# Tuning an antibody Fv against a FeoA-like domain

An arginine stands out at this site, carrying a long, positively charged side chain on a strand near a group of leucines in helices. It belongs to our target, a ferrous iron transporter FeoA-like domain-containing protein from Gammaproteobacteria.

Target sequence: MSNKQALNQYATLADIEIGQEVMLCKNQMAHSLEKKLLTLGFSKLIPLQVTQRSKGGIIVSIGNTRIALNETLAKQVVIETL

Starting Fv: VH: EVQLVQSGAEVKKPGSSVKVSCKASGGNINLYIISWVRQAPGQGLEWMGVIIPFFDYIDYAQKFQGRVTITADESTSTAYMELSSLRSEDTAVYYCARRPLADTGEDYTYWGQGTLVTVSS VL: NFMLTQPHSVSESPGKTVTISCTRSSGSIGSNDVQWYQQRPGSAPTTVIYRNSKRPSGVPDRFSGSIDSSSNSASLTISGLKTEDEADYYCQSYAGGFSYMVFGGGTKLTVL

Modelled complex:
Amino acid sequence: MSNKQALNQYATLADIEIGQEVMLCKNQMAHSLEKKLLTLGFSKLIPLQVTQRSKGGIIVSIGNTRIALNETLAKQVVIETL
Amino acid sequence: EVQLVQSGAEVKKPGSSVKVSCKASGGNINLYIISWVRQAPGQGLEWMGVIIPFFDYIDYAQKFQGRVTITADESTSTAYMELSSLRSEDTAVYYCARRPLADTGEDYTYWGQGTLVTVSS
Amino acid sequence: NFMLTQPHSVSESPGKTVTISCTRSSGSIGSNDVQWYQQRPGSAPTTVIYRNSKRPSGVPDRFSGSIDSSSNSASLTISGLKTEDEADYYCQSYAGGFSYMVFGGGTKLTVL
């Protein structure tokens, strides 16, 4: 029951508009996924945005770094609006 | 600079399989998107599939679905492409190609040297 | 998915300029970055243009790339042609995110 309510309250990178600045949402992703994202250059301290969206994938911009994510991963990256 | 070094040329009979290797020499294959592309004699470039080892993501062109298997071994920094049920029309040079998964402005493709696979009776 | 159409061949004299077109059949040319590859006989492709118009380090500035939304096409322009520019040239873009490469049919450039 709580899992349904929690899922309905969180947006992902798949849900945001191109150019919308957002932050990674703390403690709402699997710890192993969060570590992988931080290794790639994601940050909990710097806003990120989707700069390109095409069928099956996105490009995310964080500072000077661009990161390609497929759609499956984009749906797992939980964010919060500023 | 990370180089892609592919396995040597092979001659195969129809109905057999071939497994081509692609080693990311001087680097970590986890940092790349690895594509497989082939080129039949006198023909253009044809995409076969992709692996992103960092995310355990694999995808295949519809034409090759069911016959192609793409894998990676992170410990040896090597990707593999295996094509089964070979036919004469599978005679081609097989390339692996890389681009960075994350970049700061230079995300262009580097190509391996190619592997000729000849399928003949 | 979409197709990328290139002329089969082009030719031009040393010192002159050639433009190779790459027309996208459906969807906008601007939706996905366009790459250009040079392939000399017996060799692997090498990137001469990426992200529509950028040059890798070491590629001469006489190679340039552009896109045009009105014709829904990309162009590779090579000025100051040299005999070493004689090669096959392929445009490439992406479908289905960043994993599915779509290639043009290739253009044979002859420098006479």
């Amino acid at each position: 029951m709580s899992n349904k309510q929690a899922l309905n309250q969180y947006a992902t990178l798949a849900d945001i508009e191109i150019g919308q600045e957002v932050m990674l949402c703390k403690n709402q992703m699997a710890h192993s996924l969060e570590k992988k994202l931080l290794t790639l250059g994601f940050s909990k301290l710097i806003p990120l945005q989707v700069t390109q969206r095409s069928k099956g994938g996105i490009i995310v911009s964080i500072g000077n770094t661009r990161i390609a994510l497929n759609e499956t991963l984009a749906k797992q990256v939980v964010i919060e609006t500023l | 600079e990370v180089q892609l070094v592919q396995s040597g040329a092979e001659v195969k009979k129809p109905g057999s399989s071939v497994k081509v290797s692609c080693k990311a020499s001087g680097g970590n294959i986890n940092l790349y998107i690895i594509s497989w592309v082939r080129q039949a004699p006198g023909q253009g470039l044809e995409w076969m599939g992709v692996i992103i080892p960092f995310f355990d993501y694999i995808d295949y062109a519809q034409k090759f679905q069911g016959r192609v298997t793409i894998t990676a071994d992170e410990s040896t920094s090597t990707a593999y492409m295996e094509l089964s049920s070979l036919r004469s029309e599978d005679t081609a040079v097989y390339y692996c190609a890389r681009r960075p998964l994350a970049d700061t402005g230079e995300d262009y493709t580097y190509w391996g040297q190619g592997t000729l696979v000849t399928v003949s009776s | 998915n979409f197709m990328l159409t290139q002329p089969h061949s082009v030719s031009e004299s040393p010192g002159k300029t050639v433009t190779i077109s790459c027309t996208r059949s459906s969807g906008s040319i601007g939706s996905n970055d366009v790459q250009w590859y040079q392939q000399r006989p017996g060799s692997a492709p090498t990137t001469v243009i990426y992200r529509n118009s950028k040059r890798p380090s070491g590629v001469p500035d006489r190679f340039s790339g552009s896109i045009d939304s009105s014709s829904n096409s990309a162009s590779l322009t090579i000025s100051g042609l040299k005999t070493e520019d004689e090669a096959d040239y392929y445009c490439q873009s992406y479908a289905g995110g960043f994993s599915y490469m779509v290639f043009g049919g290739g253009t044979k450039l002859t420098v006479l």

All structures and binding effects here are computed rather than measured, reflecting how a structure prediction model rates the interface. Numbering runs sequentially along each chain, with no antibody scheme. Binder residues are marked heavy or light, and unmarked ones, such as that arginine, R66, are the target's. Each trial makes one mutation in the parent sequence, meaning the best design so far.

## 1. Light D33->G

Light D33, in CDR-L1, only grazes Q52. With glycine there, predicted binding is much weaker, and the parent sequence stays. The model cannot place the Fv reliably, a larger effect than the faint original contact explains.

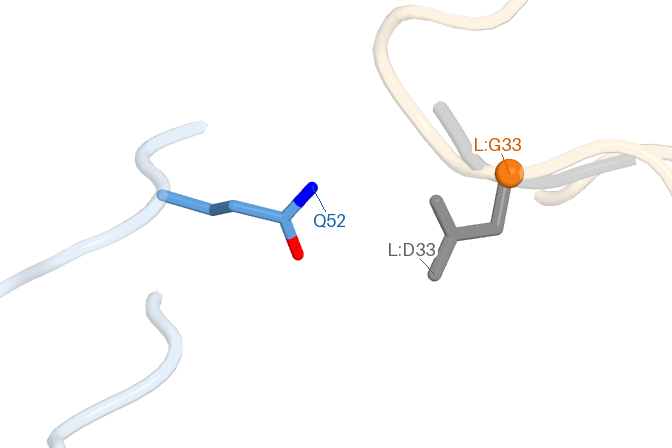
Light D33->G near target Q52, with the old side chain gray, the new one orange and target residues blue. In every panel, a dashed line is a polar contact in that particular model; the discussion ignores those that don't recur across predictions.

## 2. Heavy D103->Q

In CDR-H3, heavy D103 holds R66 through a salt bridge and a hydrogen bond between backbones. Predicted binding is about the same with glutamine, so aspartate stays. The backbone bond survives and the salt bridge goes, while heavy T104 gains packing against N64 and a hydrogen bond to T65. Either these compensate or the charge matters little.

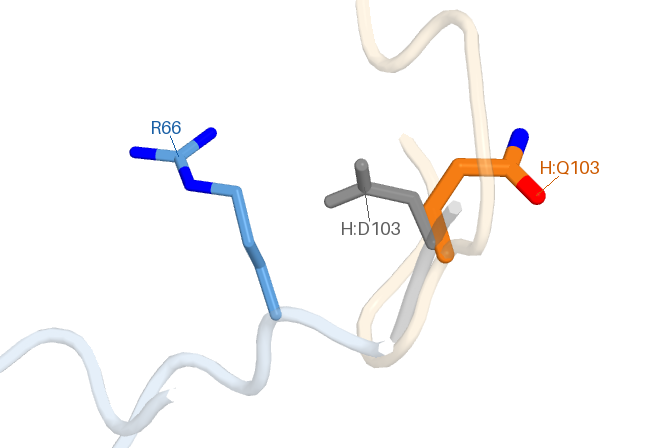
Heavy D103->Q beside target R66.

## 3. Heavy D107->Y

Heavy D107, further along CDR-H3, also forms a salt bridge with R66. The tyrosine variant is inferior by the score and is dropped. It has no dependable pose to inspect, but lost charge and added bulk are both plausible causes.

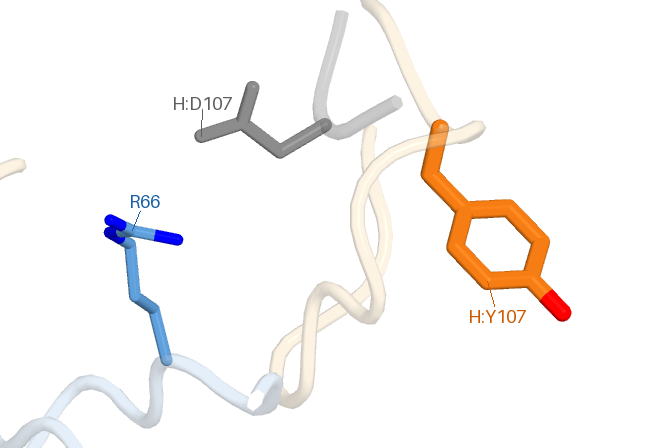
Heavy D107->Y with target R66.

## 4. Light F98->Y

Light F98, in CDR-L3, lies against G57, I58, I59 and A68. Adding a hydroxyl leaves predicted binding essentially level, and phenylalanine is retained. Tyrosine packs against I59 and A68 and hydrogen-bonds to R66, but heavy L101 loses its backbone bond to A68 and heavy D107 its salt bridge. The gains and losses may cancel.

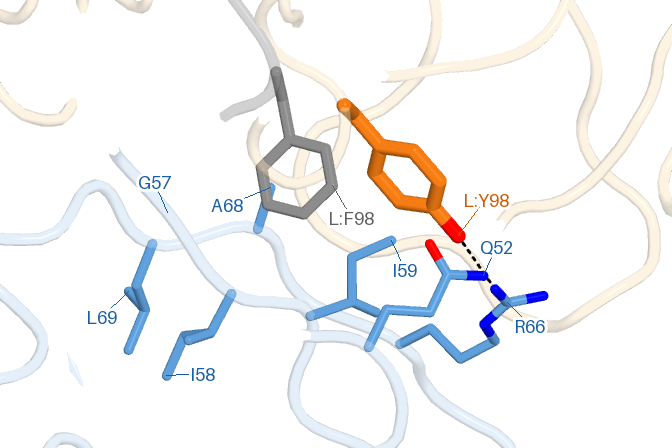
Light F98->Y among target G57, I58, I59, R66 and A68.

## 5. Heavy F55->W

From CDR-H2, heavy F55 contacts L40, L69 and L73. Predicted binding is stronger with tryptophan, which enters the parent sequence. It keeps those leucines, reaches K36 and L37, and hydrogen-bonds to the A68 backbone. Heavy D56 also gains a salt bridge with K36. The larger ring probably fills this hydrophobic patch more completely, and it offers an NH donor that phenylalanine lacks.

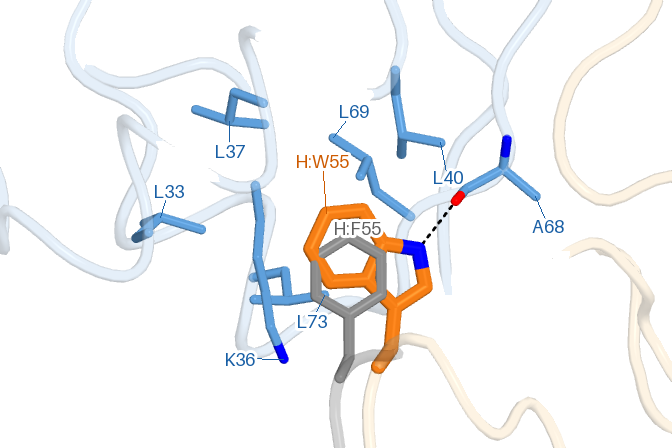
Heavy F55->W with target L33, K36, L37, L40, A68, L69 and L73.

## 6. Heavy F54->V

Neighbouring heavy F54 rests on K36, T39 and L40, with a backbone hydrogen bond to K36. Valine is far inferior by the score and is not kept. No trustworthy complex emerges. A short, branched side chain presumably cannot cover the helix as the ring does, even though it is hydrophobic.

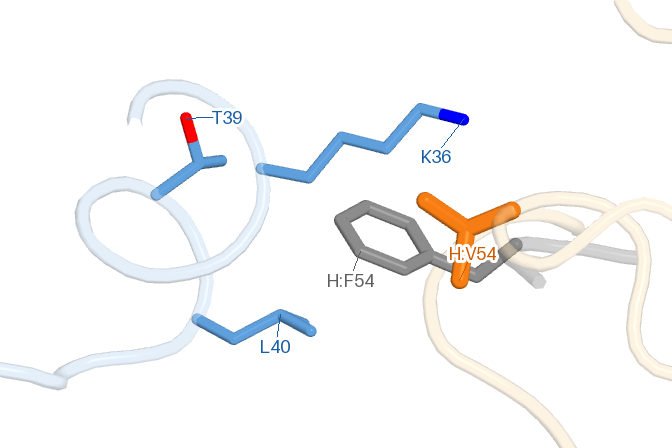
Heavy F54->V beside target K36, T39 and L40.

## 7. Heavy L101->Y

Heavy L101, in CDR-H3, touches L40 and A68 and pairs its backbone with that of A68. Tyrosine makes predicted binding much weaker, so leucine remains. The binding mode becomes uncertain, possibly because a long, rigid ring does not fit between the target's helix and strand.

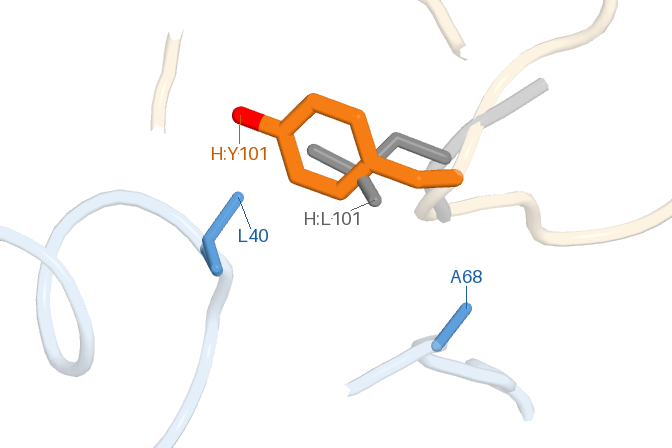
Heavy L101->Y with target L40 and A68.

## 8. Heavy F54->W

This mutation enlarges the heavy F54 ring that covers K36, T39 and L40. The score barely distinguishes it from the parent sequence, which stands. Tryptophan reproduces the packing and the backbone bond, and heavy A102 gains contact with I67. Taken with the valine result, this suggests that an aromatic face matters and phenylalanine supplies enough of one.

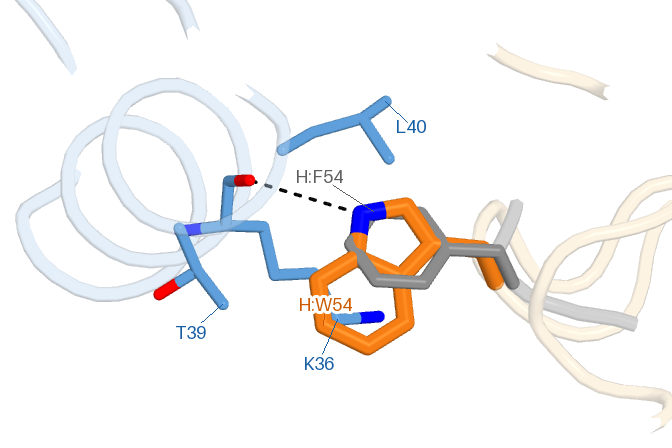
Heavy F54->W beside target K36, T39 and L40.

## 9. Light G96->N

Light G96, in CDR-L3, skims S54, G56 and G57. Predicted binding hardly moves, and glycine stays. Asparagine brushes S54, K55 and G56, while light N32 loses a hydrogen bond to S54. The position seems peripheral, with room for a side chain but little for this one to hold.

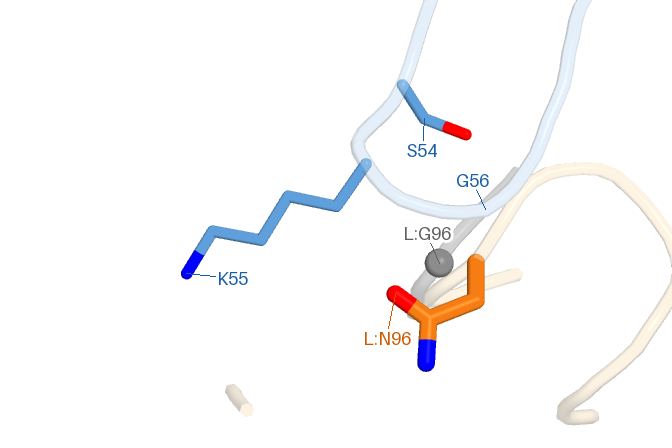
Light G96->N near target S54, K55 and G56.

## 10. Heavy D103->E

In the current parent sequence, heavy D103 meets R66 only through the backbone hydrogen bond. Glutamate is comparable by the score and is not adopted. That bond persists, heavy A102 adds packing with L40 and I67, and heavy T104 contacts N64. Side-chain length probably counts for little when the main chain makes the bond.

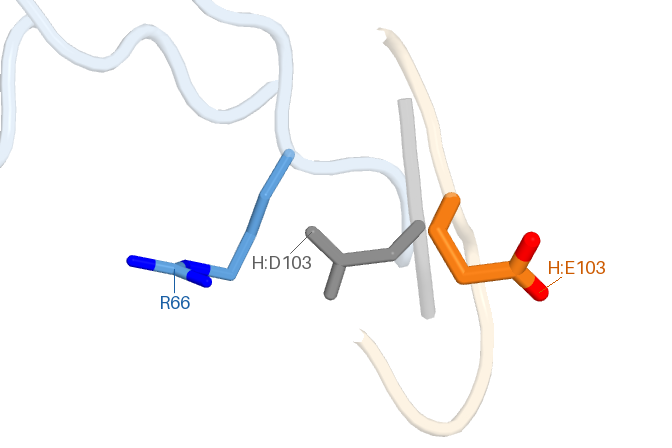
Heavy D103->E beside target R66.

## 11. Light D33->Y

Light D33 now hydrogen-bonds to Q52. Replacing it with tyrosine gives far weaker predicted binding, and the mutation is discarded. The model finds no convincing arrangement. Since tiny glycine and bulky tyrosine both fare badly, the carboxylate itself may be needed near Q52 and the positive R66.

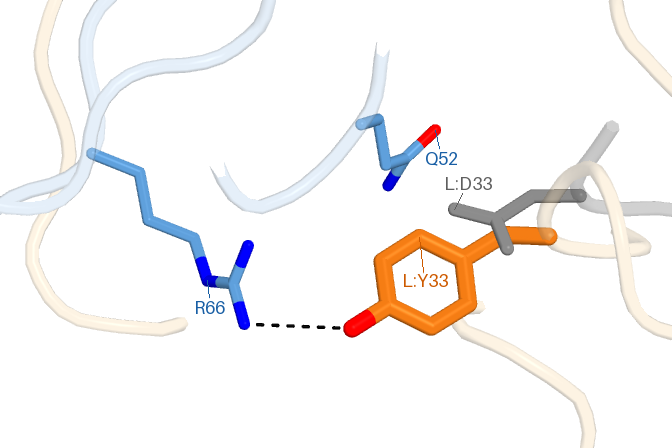
Light D33->Y with target Q52 and R66.

## 12. Heavy D103->N

Here heavy D103, with its backbone bond to R66, becomes a neutral residue of similar size. There is no appreciable change in predicted binding, and the parent sequence is kept. Asparagine makes the same bond. Together with glutamine and glutamate, it points to a mainly backbone role for this position.

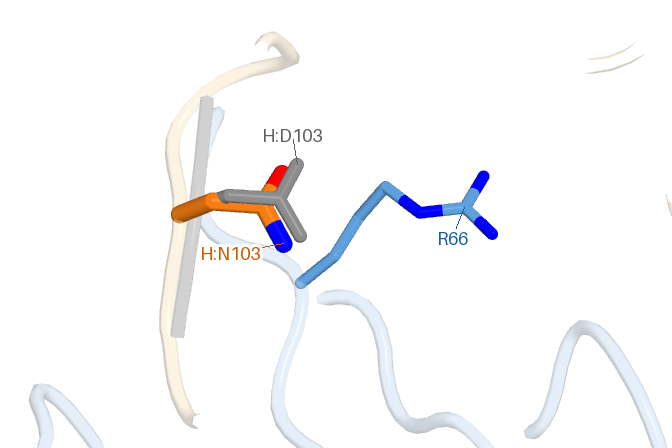
Heavy D103->N beside target R66.

## 13. Heavy G105->D

Heavy G105, in CDR-H3, has no consistent contact with the target. Aspartate proves superior by the score and is carried forward. It just reaches N64, and heavy A102 gains packing with I67. Meanwhile, the salt bridges from heavy D56 to K36 and heavy D107 to R66 disappear, as does heavy L101's backbone bond to A68. These contacts do not explain the gain, though a less flexible loop might.

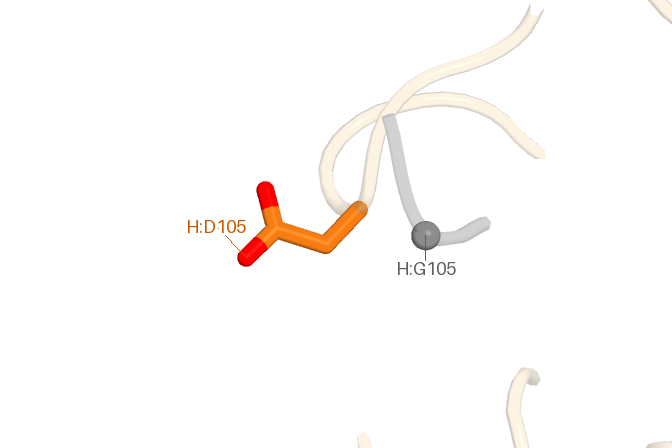
Heavy G105->D, with no target residue close enough to draw.

## 14. Heavy Y57->E

Heavy Y57, in CDR-H2, leans on N70. With glutamate, predicted binding is stronger, and the mutation joins the parent sequence. It still packs there and adds a hydrogen bond, so a carboxylate may suit the N70 amide better than a ring does. Other shifts could contribute: light S31 gains a backbone hydrogen bond to Q52, and light F98 trades contact with L69 and N70 for R66. Heavy W55 loses its bond to A68, which suggests that bond is dispensable.

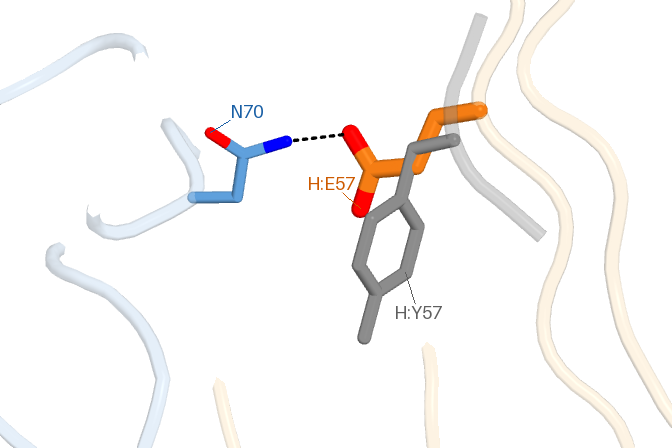
Heavy Y57->E beside target N70.

## 15. Heavy L101->R

At this point heavy L101 contacts only L40. By the score, arginine is greatly inferior, so leucine stays. The complex can no longer be modelled with confidence. As with tyrosine, a larger and more polar side chain probably fits poorly beside L40, and burying a charge would add to the cost.

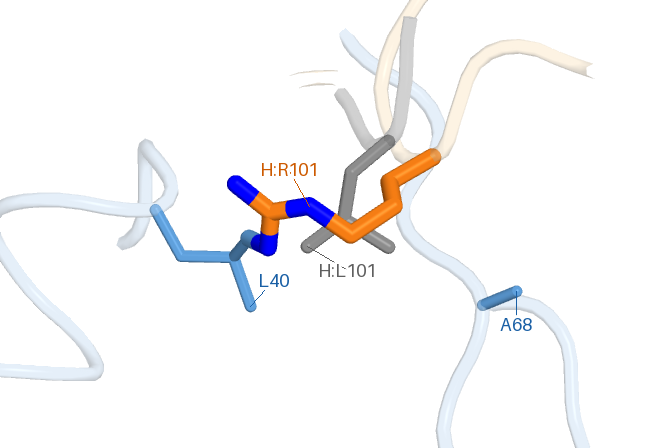
Heavy L101->R with target L40 and A68.

## What the target wants from a binder

The best design combines heavy F55->W, heavy G105->D and heavy Y57->E, and its predicted binding is much stronger than that of the starting Fv, with a confidently modelled interface.

Final Fv: VH: EVQLVQSGAEVKKPGSSVKVSCKASGGNINLYIISWVRQAPGQGLEWMGVIIPFWDEIDYAQKFQGRVTITADESTSTAYMELSSLRSEDTAVYYCARRPLADTDEDYTYWGQGTLVTVSS VL: NFMLTQPHSVSESPGKTVTISCTRSSGSIGSNDVQWYQQRPGSAPTTVIYRNSKRPSGVPDRFSGSIDSSSNSASLTISGLKTEDEADYYCQSYAGGFSYMVFGGGTKLTVL

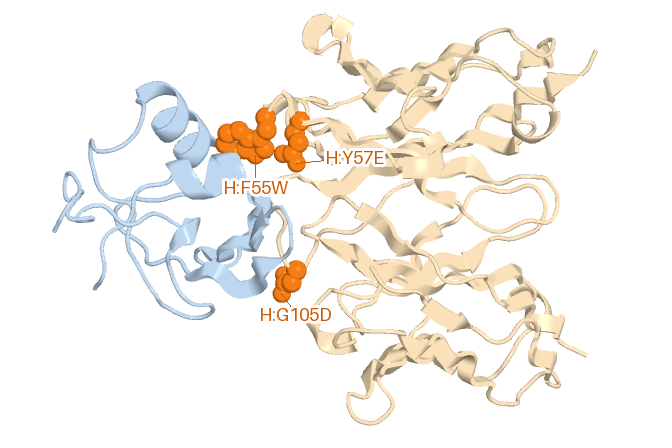
The whole final complex, with the target pale blue, the binder pale orange and side chains that differ from the start as orange spheres.

On the helical side, the predictions favor hydrophobic coverage: an aromatic ring at heavy 54 over K36, T39 and L40, tryptophan at heavy 55 against L33, L37, L40, L69 and L73, and leucine at heavy 101 beside L40.

Along the strands, they favor glutamate at heavy 57 for N70 and aspartate at light 33, which forms a salt bridge with R66 in the final model. Heavy R99 and light R51 also lie near R66, so nearby acids may offset the repulsion. Aspartate is preferred to glycine at heavy 105, for reasons that remain unclear. Light 98 accepts phenylalanine or tyrosine over I59 and A68, and heavy 103 keeps its backbone bond to R66 with every acid and amide tried.

The changes to avoid, by these predictions, are shrinking heavy 54 to valine, putting a large polar or charged residue at heavy 101, and giving up the aspartate at light 33 or, less severely, exchanging heavy D107 for tyrosine.